The target is thioredoxin from Salibacterium salarium.

Target sequence: MNEIDSDGFKNQSQGSTAVVFFYTPLCGTCKLAQQMMEHVEKIYDGFLFYKANINQVPDVAKKEKIESVPCLKLYKNGQVMETIYAFHSIPSLLKKLHPSLKQFIKTNK

Starting binder sequence: DIYELIGDVVIDMADNFDEALDILDDFFLLIYNRFKREGDEEGIRRLKRAYREIVRKMKEEFGVPN

Co-folded model of the target and the binder:
């Protein structure tokens, strides 16, 4: 997953579908969640997955109301479609994300 | 094994065989296109075997004849 800053977030969250993983460097649970998200990214090849260190983007964290990390947000056409704070397993993440992502699989070929 | 994980997710998400097959095809199209872009012929062979095994498992779970 590529790191984004505030400008990158504004550009990518308002475009097509984007998945943004919010974290901090010293967060132990974020490391496990990031490993899960790297597997999810490999499955959804061709989709835009980003990570954002909320210490580097405090304006985004406040505007997007990030209450804790790790946090995952799915953006579609400038709207938040999913907000996930619970990173229990790769299957649970797939179940939450796939209904929103599937409609782009056939059009993003 | 990522394919076993995908099979379990698909069966859990779907209410019937046709819905399960639609979801499975979504995931496998993504993986197939990656392997094709990378030229990973061994990956494609494993993908095709996994697809057949998952469909067999789905038929058992949803009570569909082989």
């Amino acid at each position: 997953m590529n790191e984004i800053d505030s400008d990158g977030f504004k550009n990518q969250s308002q475009g097509s579908t984007a998945v943004v993983f919010f974290y901090t460097p010293l967060c132990g649970t974020c490391k496990l969640a990031q490993q899960m998200m790297e597997h999810v990214e490999k499955i959804y090849d061709g989709f835009l997955f980003y990570k954002a260190n909320i210490n580097q983007v405090p304006d985004v964290a406040k505007k997007e109301k990030i209450e804790s990390v790790p946090c995952l947000k799915l953006y579609k056409n400038g709207q938040v479609m999913e907000t996930i704070y619970a990173f229990h397993s790769i299957p649970s993440l797939l179940k939450k994300l796939h209904p929103s992502l599937k409609q782009f699989i056939k059009t993003n070929k | 094994d990522i394919y076993e994980l995908i099979g379990d997710v698909v069966i859990d998400m779907a209410d019937n065989f046709d819905e399960a097959l639609d979801i499975l095809d979504d995931f496998f199209l993504l993986i197939y296109n990656r392997f094709k872009r990378e030229g990973d012929e061994e990956g494609i062979r494993r993908l095709k075997r996994a697809y057949r095994e998952i469909v067999r498992k789905m038929k058992e779970e949803f009570g569909v004849p082989n």

All structures here are computed, so every effect on binding is a prediction and not a measurement.

## Round 1

Binder Ile31, in helix 2, has no steady contact with the target and is changed to Ala. The result is a far better predicted binder and becomes the template, the design on which further replacements are made. Ala31 does not reach the target either, although binder Arg34 now rests against target Lys42. The benefit is probably indirect, with a smaller side chain perhaps letting the helices settle differently.

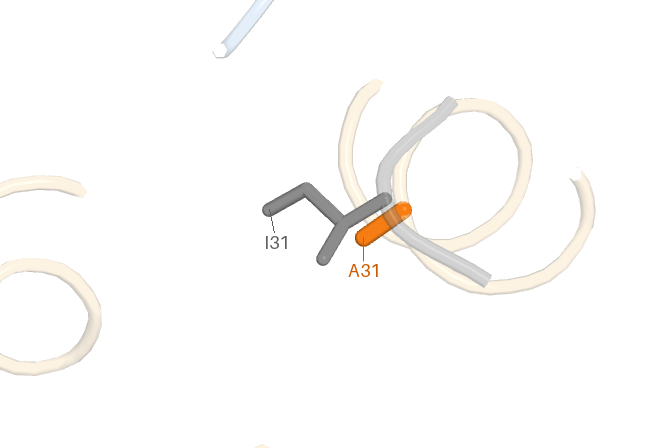
Ile31 to Ala, with no target residue near enough to draw; close-ups show old side chains in gray, new ones in orange and target residues in blue. Here and below, any dashes link polar atoms that lie close in one sampled model; the text follows the consensus of the predictions, so the two can differ.

## Round 2

The replacements are Ile6 to Val, Leu30 to Phe and Arg34 to Lys. Ile6 grazes target Ile43 and Leu94, Leu30 lies against target Tyr44 and Ile105, and Arg34 meets target Asp45 and the like-charged Lys42. The modelled interface deteriorates sharply, and the template stands. The variant cannot be placed reliably. A rigid ring may crowd the site of Leu30, but the three effects cannot be separated.

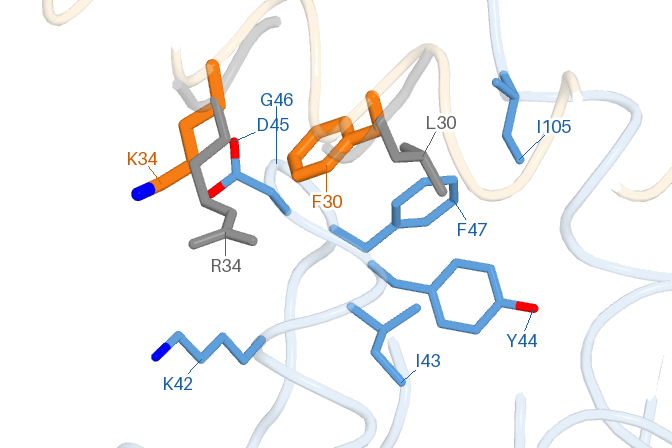
Leu30 to Phe and Arg34 to Lys, overlaid on the template pose near target Lys42, Tyr44, Asp45 and Ile105.

## Round 3

Leu30 to Met alone tests the contact with target Tyr44 and Ile105. This is a poorer predicted binder and is set aside. Met30 keeps both partners and adds target Phe47, while binder Arg34 loses target Lys42. Compact, branched leucine may fit here better than flexible methionine, despite the latter's extra reach.

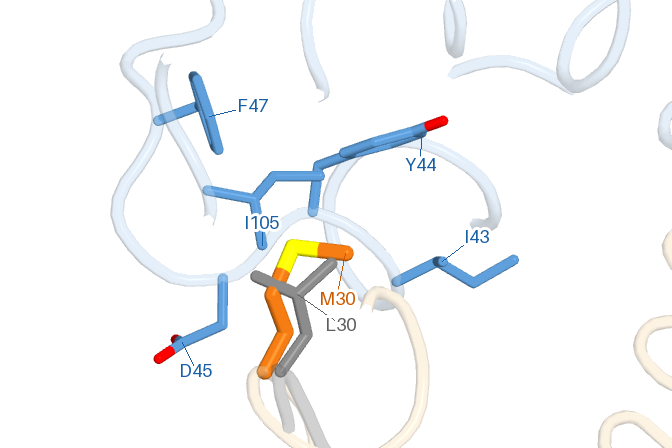
Leu30 to Met, among target Tyr44, Phe47 and Ile105.

## Round 4

Ile6 to Val is combined with Val9 to Phe and Asp26 to Leu. Ile6 is a marginal contact, Val9 sits against target Pro91 and Leu94, and Asp26 hydrogen-bonds to target His98 and touches Ile105. The variant is a much poorer predicted binder and is dropped. No dependable pose emerges. Leucine cannot make the hydrogen bond, and phenylalanine may be too large for position 9; either could contribute.

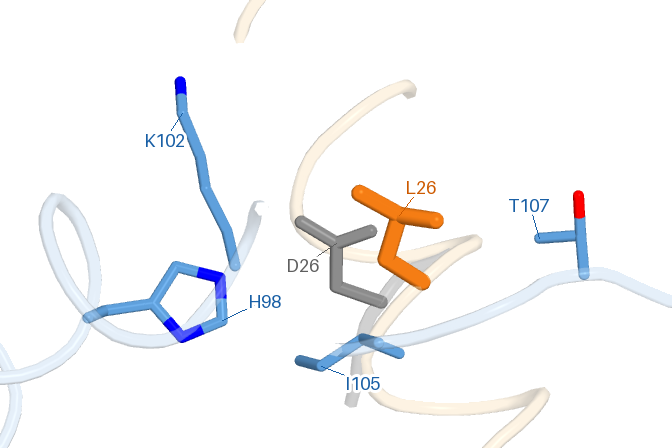
Asp26 to Leu, overlaid on the template pose near target His98, Lys102 and Ile105.

## Round 5

This round changes Leu5 to Val, Leu30 to Tyr and Arg37 to Gln. Leu5 contacts target Ile90 and Pro91, Leu30 contacts target Tyr44 and Ile105, and Arg37 forms a salt bridge with target Asp45. The modelled interface deteriorates severely, leaving the template unchanged. The binder's position becomes uncertain, plausibly through some combination of a shorter hydrophobic side chain, a bulky ring and a lost charge pair.

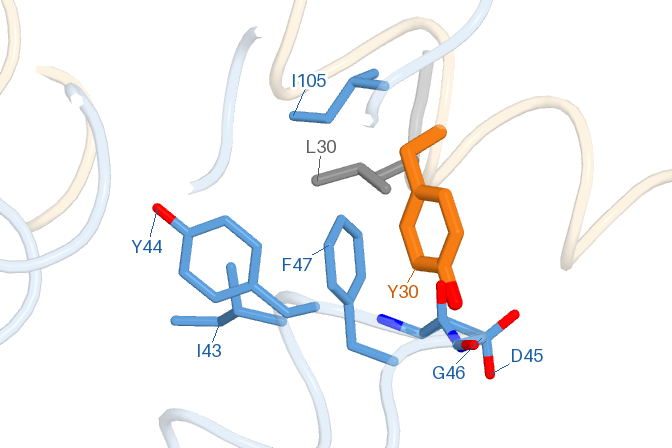
Leu30 to Tyr, overlaid on the template pose near target Tyr44, Phe47 and Ile105.

## Round 6

Asp26 to Asn alters the hydrogen-bond partner of target His98, and Arg34 to Leu alters the neighbour of target Lys42 and Asp45. Together they give a far poorer predicted binder, which is not kept. There is no trustworthy pose to inspect. Asparagine can still form hydrogen bonds, so the loss may lie in removing charge at either position.

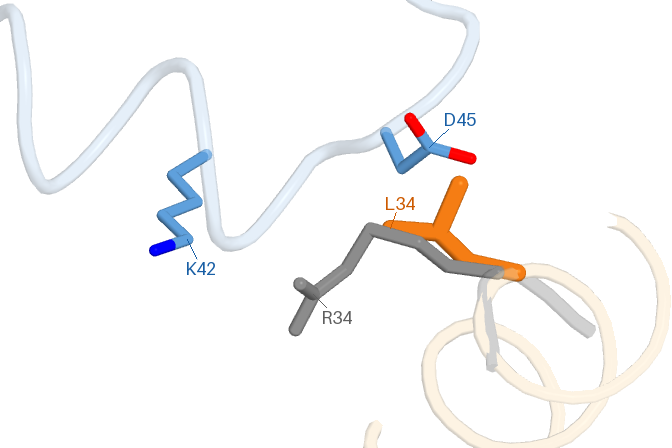
Arg34 to Leu, overlaid on the template pose beside target Lys42 and Asp45.

## Round 7

Met13 to His accompanies Asp26 to His. Met13 lies along target Lys95, His98 and Pro99, while Asp26 hydrogen-bonds to the same His98. The modelled interface deteriorates greatly, and both replacements are discarded. No convincing arrangement is found. Two polar rings may be poor substitutes for the pliable methionine and small carboxylate that flank the target histidine.

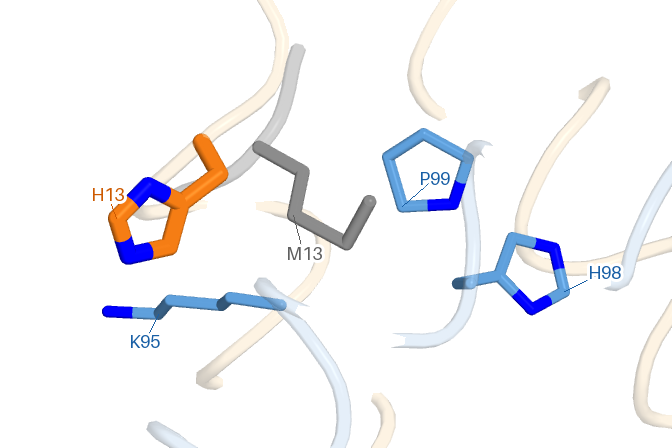
Met13 to His, overlaid on the template pose near target Lys95, His98 and Pro99.

## Round 8

Leu30 to Phe is paired with Arg34 to Leu, changing the contacts with target Tyr44 and Ile105 and with target Lys42 and Asp45, respectively. The template remains, as this is a much poorer predicted binder. Its placement is unresolved. Added hydrophobicity may not help where it disturbs the fit or sets a nonpolar group beside charges.

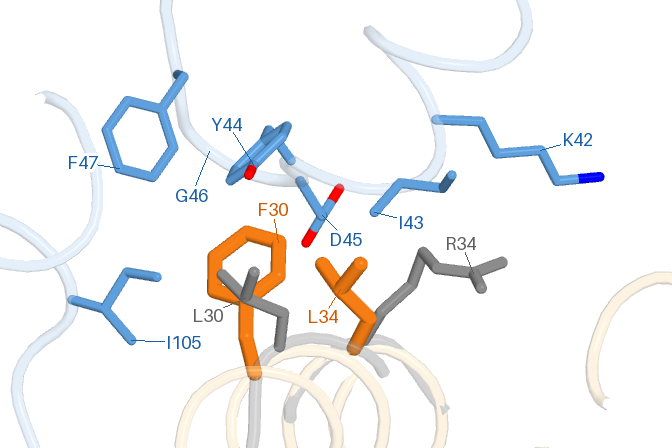
Leu30 to Phe and Arg34 to Leu, overlaid on the template pose near target Lys42, Tyr44, Asp45 and Ile105.

## Round 9

Helix 2 receives Asp26 to Tyr, Phe27 to Met and Leu29 to Phe. Asp26 bonds to target His98, Phe27 nestles among target Ile43, Tyr44 and His98, and Leu29 touches target Thr107. The modelled interface deteriorates markedly, and nothing is retained. Without a reliable pose, the loss of the carboxylate and of the Phe27 ring are only candidate explanations.

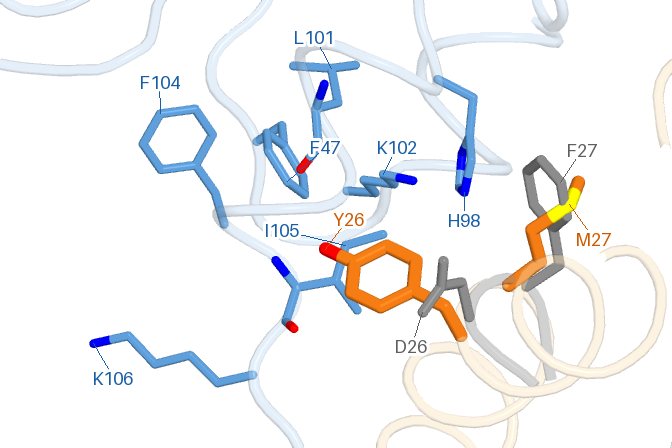
Asp26 to Tyr and Phe27 to Met, overlaid on the template pose near target Phe47, His98, Lys102 and Ile105.

## Round 10

Phe27 to His is the sole replacement, at the contact with target Ile43, Tyr44 and His98. It yields a far poorer predicted binder, so phenylalanine stays. This one change is enough to leave the binder without a well-defined pose. Histidine is also aromatic but is smaller and polar, which suggests that the site needs a full-sized nonpolar ring.

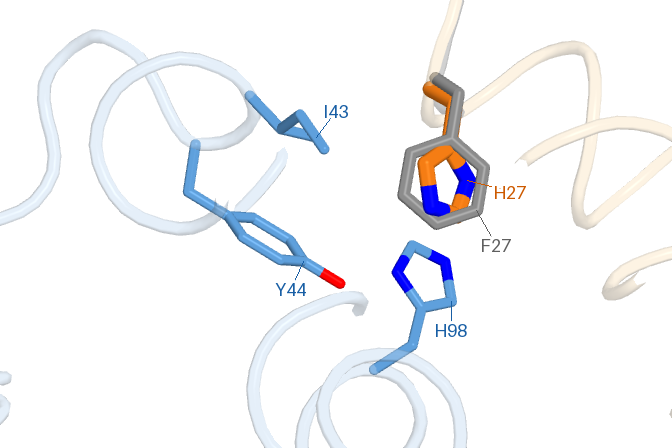
Phe27 to His, overlaid on the template pose among target Ile43, Tyr44 and His98.

## Round 11

Asp26 to Trp and Leu30 to Met change two residues that touch target Ile105, the first also bonded to target His98 and the second resting on target Tyr44. The modelled interface deteriorates steeply, and the pair is rejected. No credible pose remains. Since Met30 alone costs less and preserves a pose, the bulky, uncharged tryptophan probably adds to the damage.

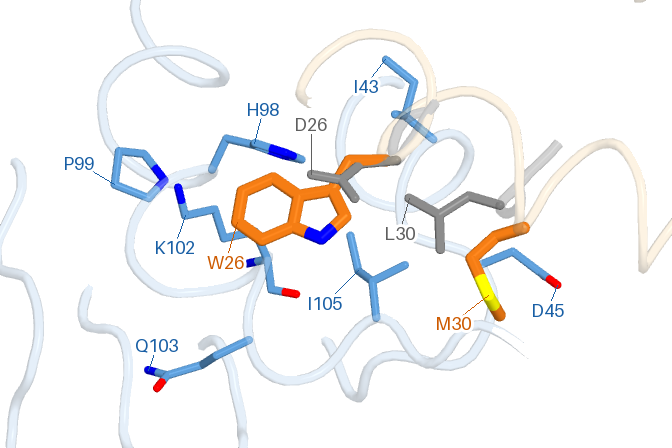
Asp26 to Trp and Leu30 to Met, overlaid on the template pose near target Ile43, His98, Lys102 and Ile105.

## Round 12

Leu30 to Ser and Arg34 to Gln put neutral polar groups at positions facing target Tyr44, Ile105, Lys42 and Asp45. This variant is a much poorer predicted binder and goes no further. It adopts a different pose, in which Ser30 touches target Ser89 and hydrogen-bonds to the backbone of target Ile90, while Gln34 touches target His88 and bonds to Ser89. These new bonds apparently do not make up for the original contacts.

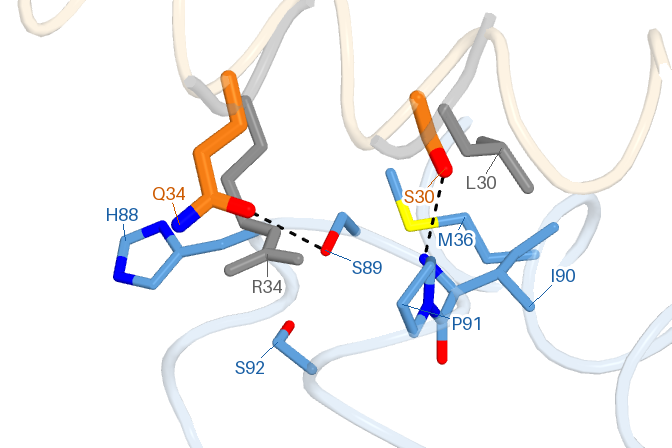
Leu30 to Ser and Arg34 to Gln, with the template overlaid on the new pose near target His88, Ser89 and Ile90.

## Round 13

Phe27 to His returns with Arg34 to Met and Arg37 to Glu. Phe27 contacts target Ile43, Tyr44 and His98, and both arginines engage target Asp45. Again the modelled interface deteriorates greatly and the template holds. The pose is indeterminate. Glu37 could repel the target aspartate, but His27 alone already causes a large loss, so little is learned about the arginines.

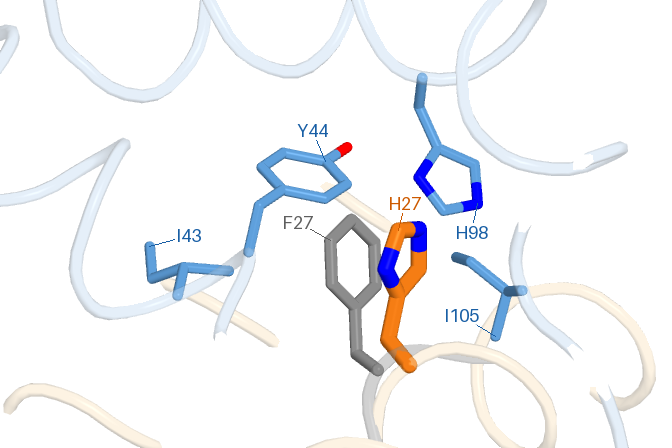
Phe27 to His, overlaid on the template pose near target Ile43, Tyr44, His98 and Ile105.

## Round 14

Helix 1 takes Ile2 to Leu and Asp12 to Gly. Ile2 rests on target Ile43, and Asp12 forms a salt bridge with target Lys95. The modelled interface improves, and this design becomes the template. Leu2 now meets target Lys42, while Gly12 only brushes target Pro91 and Lys95. Binder Leu5 gains target His39 and Ile43, binder Val9 trades target Pro91 and Leu94 for Ile43, and binder Arg34 loses target Lys42. Helix 1 seems to shift toward target Ile43, where hydrophobic contact may outweigh the lost salt bridge, though neither replacement can be credited alone.

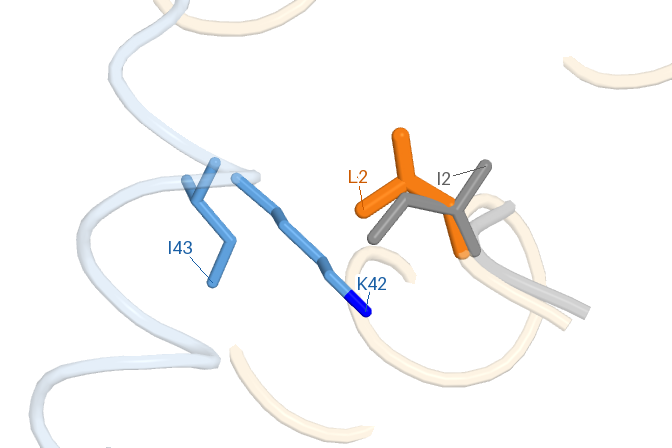
Ile2 to Leu, with the previous template overlaid on the new pose beside target Lys42 and Ile43.

## Round 15

Phe28 to Val, in helix 2, and Lys48 to Arg, in helix 3, affect residues with no steady target contact. The modelled interface is essentially unchanged, and the template is kept. Neither new side chain engages the target, which probably explains the tolerance.

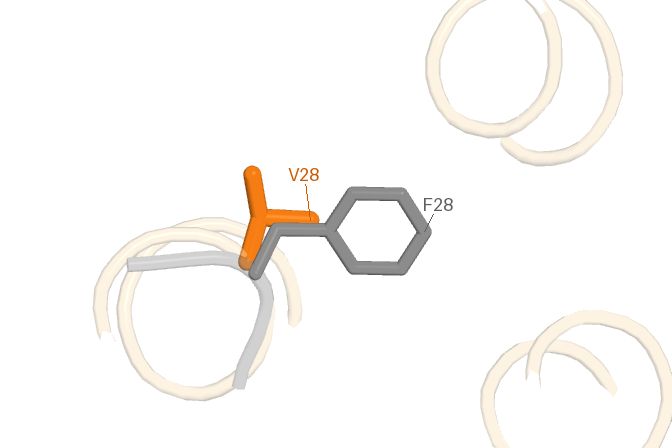
Phe28 to Val, with no target residue near enough to draw.

## Round 16

Gly7 to Ala in helix 1 joins Glu42 to Ala and Glu60 to Arg in helix 3, none of them a steady contact. The variant is a comparable predicted binder and is not adopted. All three positions stay clear of the target, so even a charge reversal appears to matter little here.

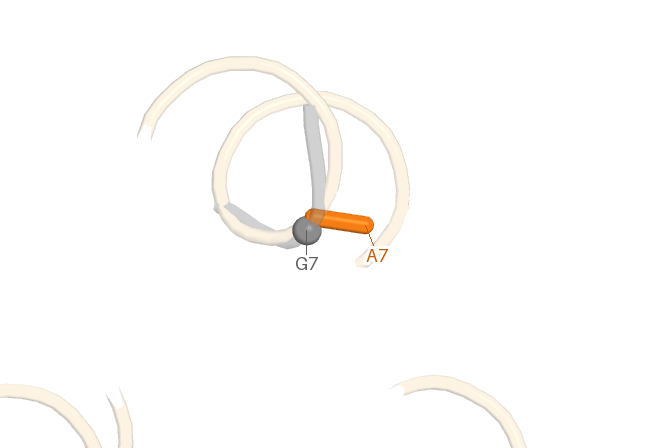
Gly7 to Ala, with no target residue in range.

## Round 17

Asp8 to Asn, Asn16 to Ser and Met58 to Val also alter residues without lasting target contacts. The modelled interface neither improves nor deteriorates appreciably, so the template continues. The new residues make no steady contacts, but salt bridges appear between binder Asp15 and target Lys95 and between binder Asp26 and target Lys102. Such charge pairs do not guarantee a predicted gain.

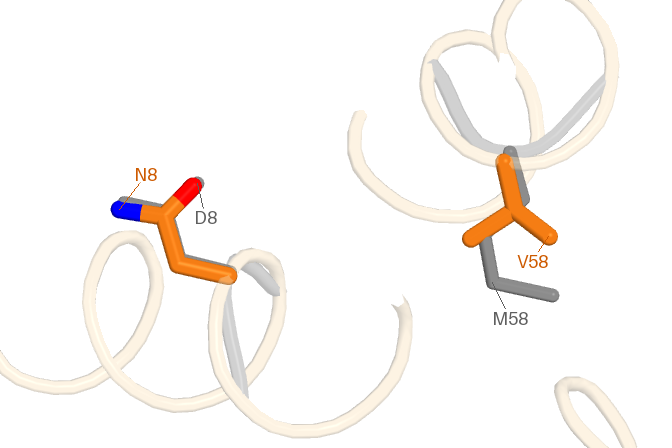
Asp8 to Asn and Met58 to Val, with no target residue close enough to show.

## Round 18

The replacements are Leu2 to Glu and Asn33 to Gln. Leu2 lies against target Lys42, and Asn33 skims target Asn108. A poorer predicted binder results and is set aside. Glu2 makes no steady contact despite its charge being opposite to that of the lysine, Gln33 only grazes target Ile105 and Lys109, and binder Leu5 loses target Ile43. Looser hydrophobic contact along helix 1 is a plausible cause, although Gln33 may contribute.

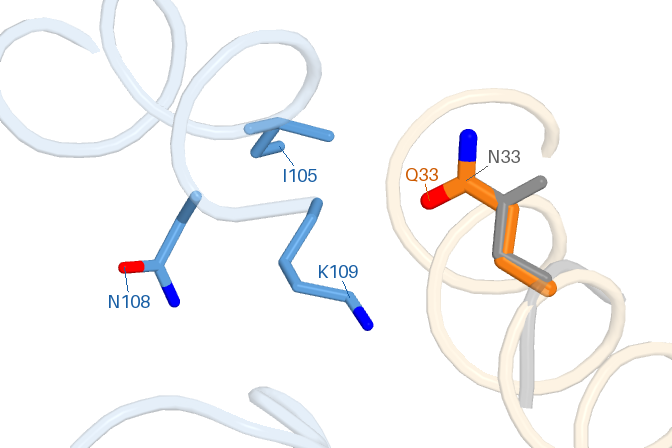
Asn33 to Gln, near target Ile105, Asn108 and Lys109.

## Round 19

Gly7 to Ala is combined with Phe35 to Leu and Asn66 to Gln, all at positions lacking steady target contact. The modelled interface improves, and all three are carried forward. They still do not engage the target, but binder Leu2 gains target Ile43, binder Asp26 pairs with target Lys102, and binder Arg37 pairs with target Asp45, while binder Leu30 loses a contact with target Phe47. Alanine may stabilise helix 1 and Leu35 may adjust the fold, but the contacts do not reveal which replacement matters.

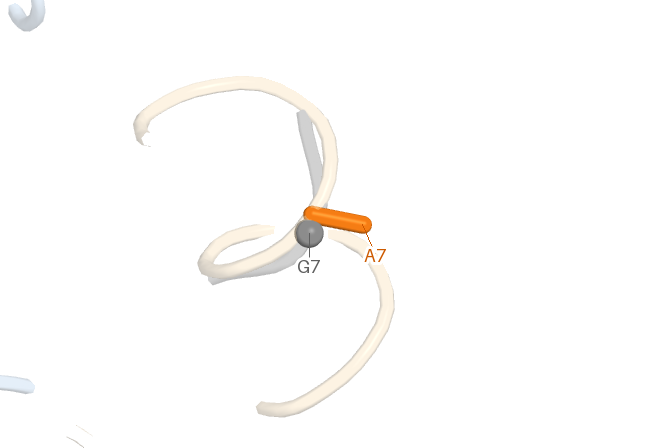
Gly7 to Ala, with no target residue nearby to draw.

## The final design and what the target favors

The best design, from round 19, is a far better predicted binder than the starting one and has a confidently modelled interface. It carries Ile2 to Leu, Gly7 to Ala, Asp12 to Gly, Ile31 to Ala, Phe35 to Leu and Asn66 to Gln.

Final sequence: DLYELIADVVIGMADNFDEALDILDDFFLLAYNRLKREGDEEGIRRLKRAYREIVRKMKEEFGVPQ

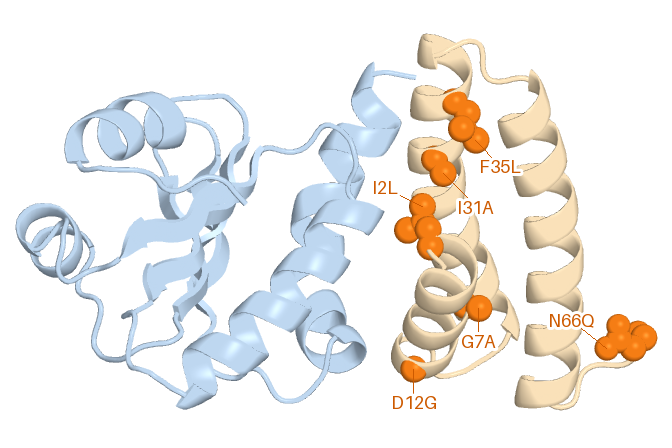
The final complex, with the target in pale blue, the binder in pale orange and side chains that differ from the start as orange spheres.

The predictions favor a hydrophobic centre with complementary charges at its edges. On binder helix 1, aliphatic Leu2, Leu5 and Val9 gather around target Ile43, and Met13 spans target Pro91, Leu94, Lys95 and His98. On helix 2, the clearest preferences, each tested alone, are for phenylalanine at position 27, against target Ile43, Tyr44 and His98, and leucine at position 30, against target Tyr44 and Ile105. Binder Leu29 also covers Ile105.

At the edges, binder Asp26 hydrogen-bonds to target His98 and pairs with target Lys102 and Lys106, while binder Arg34 and Arg37 face target Asp45. Every variant altering these three is a much poorer predicted binder, though always with other replacements present. The salt bridge to target Lys95 appears dispensable, and changes outside the contact surface can help, notably alanine at binder position 31.

The predictions argue against histidine at binder position 27 and methionine at 30. Less directly, they discourage rings or serine at 30, glutamate at 2, and removal of the charges at 26, 34 and 37.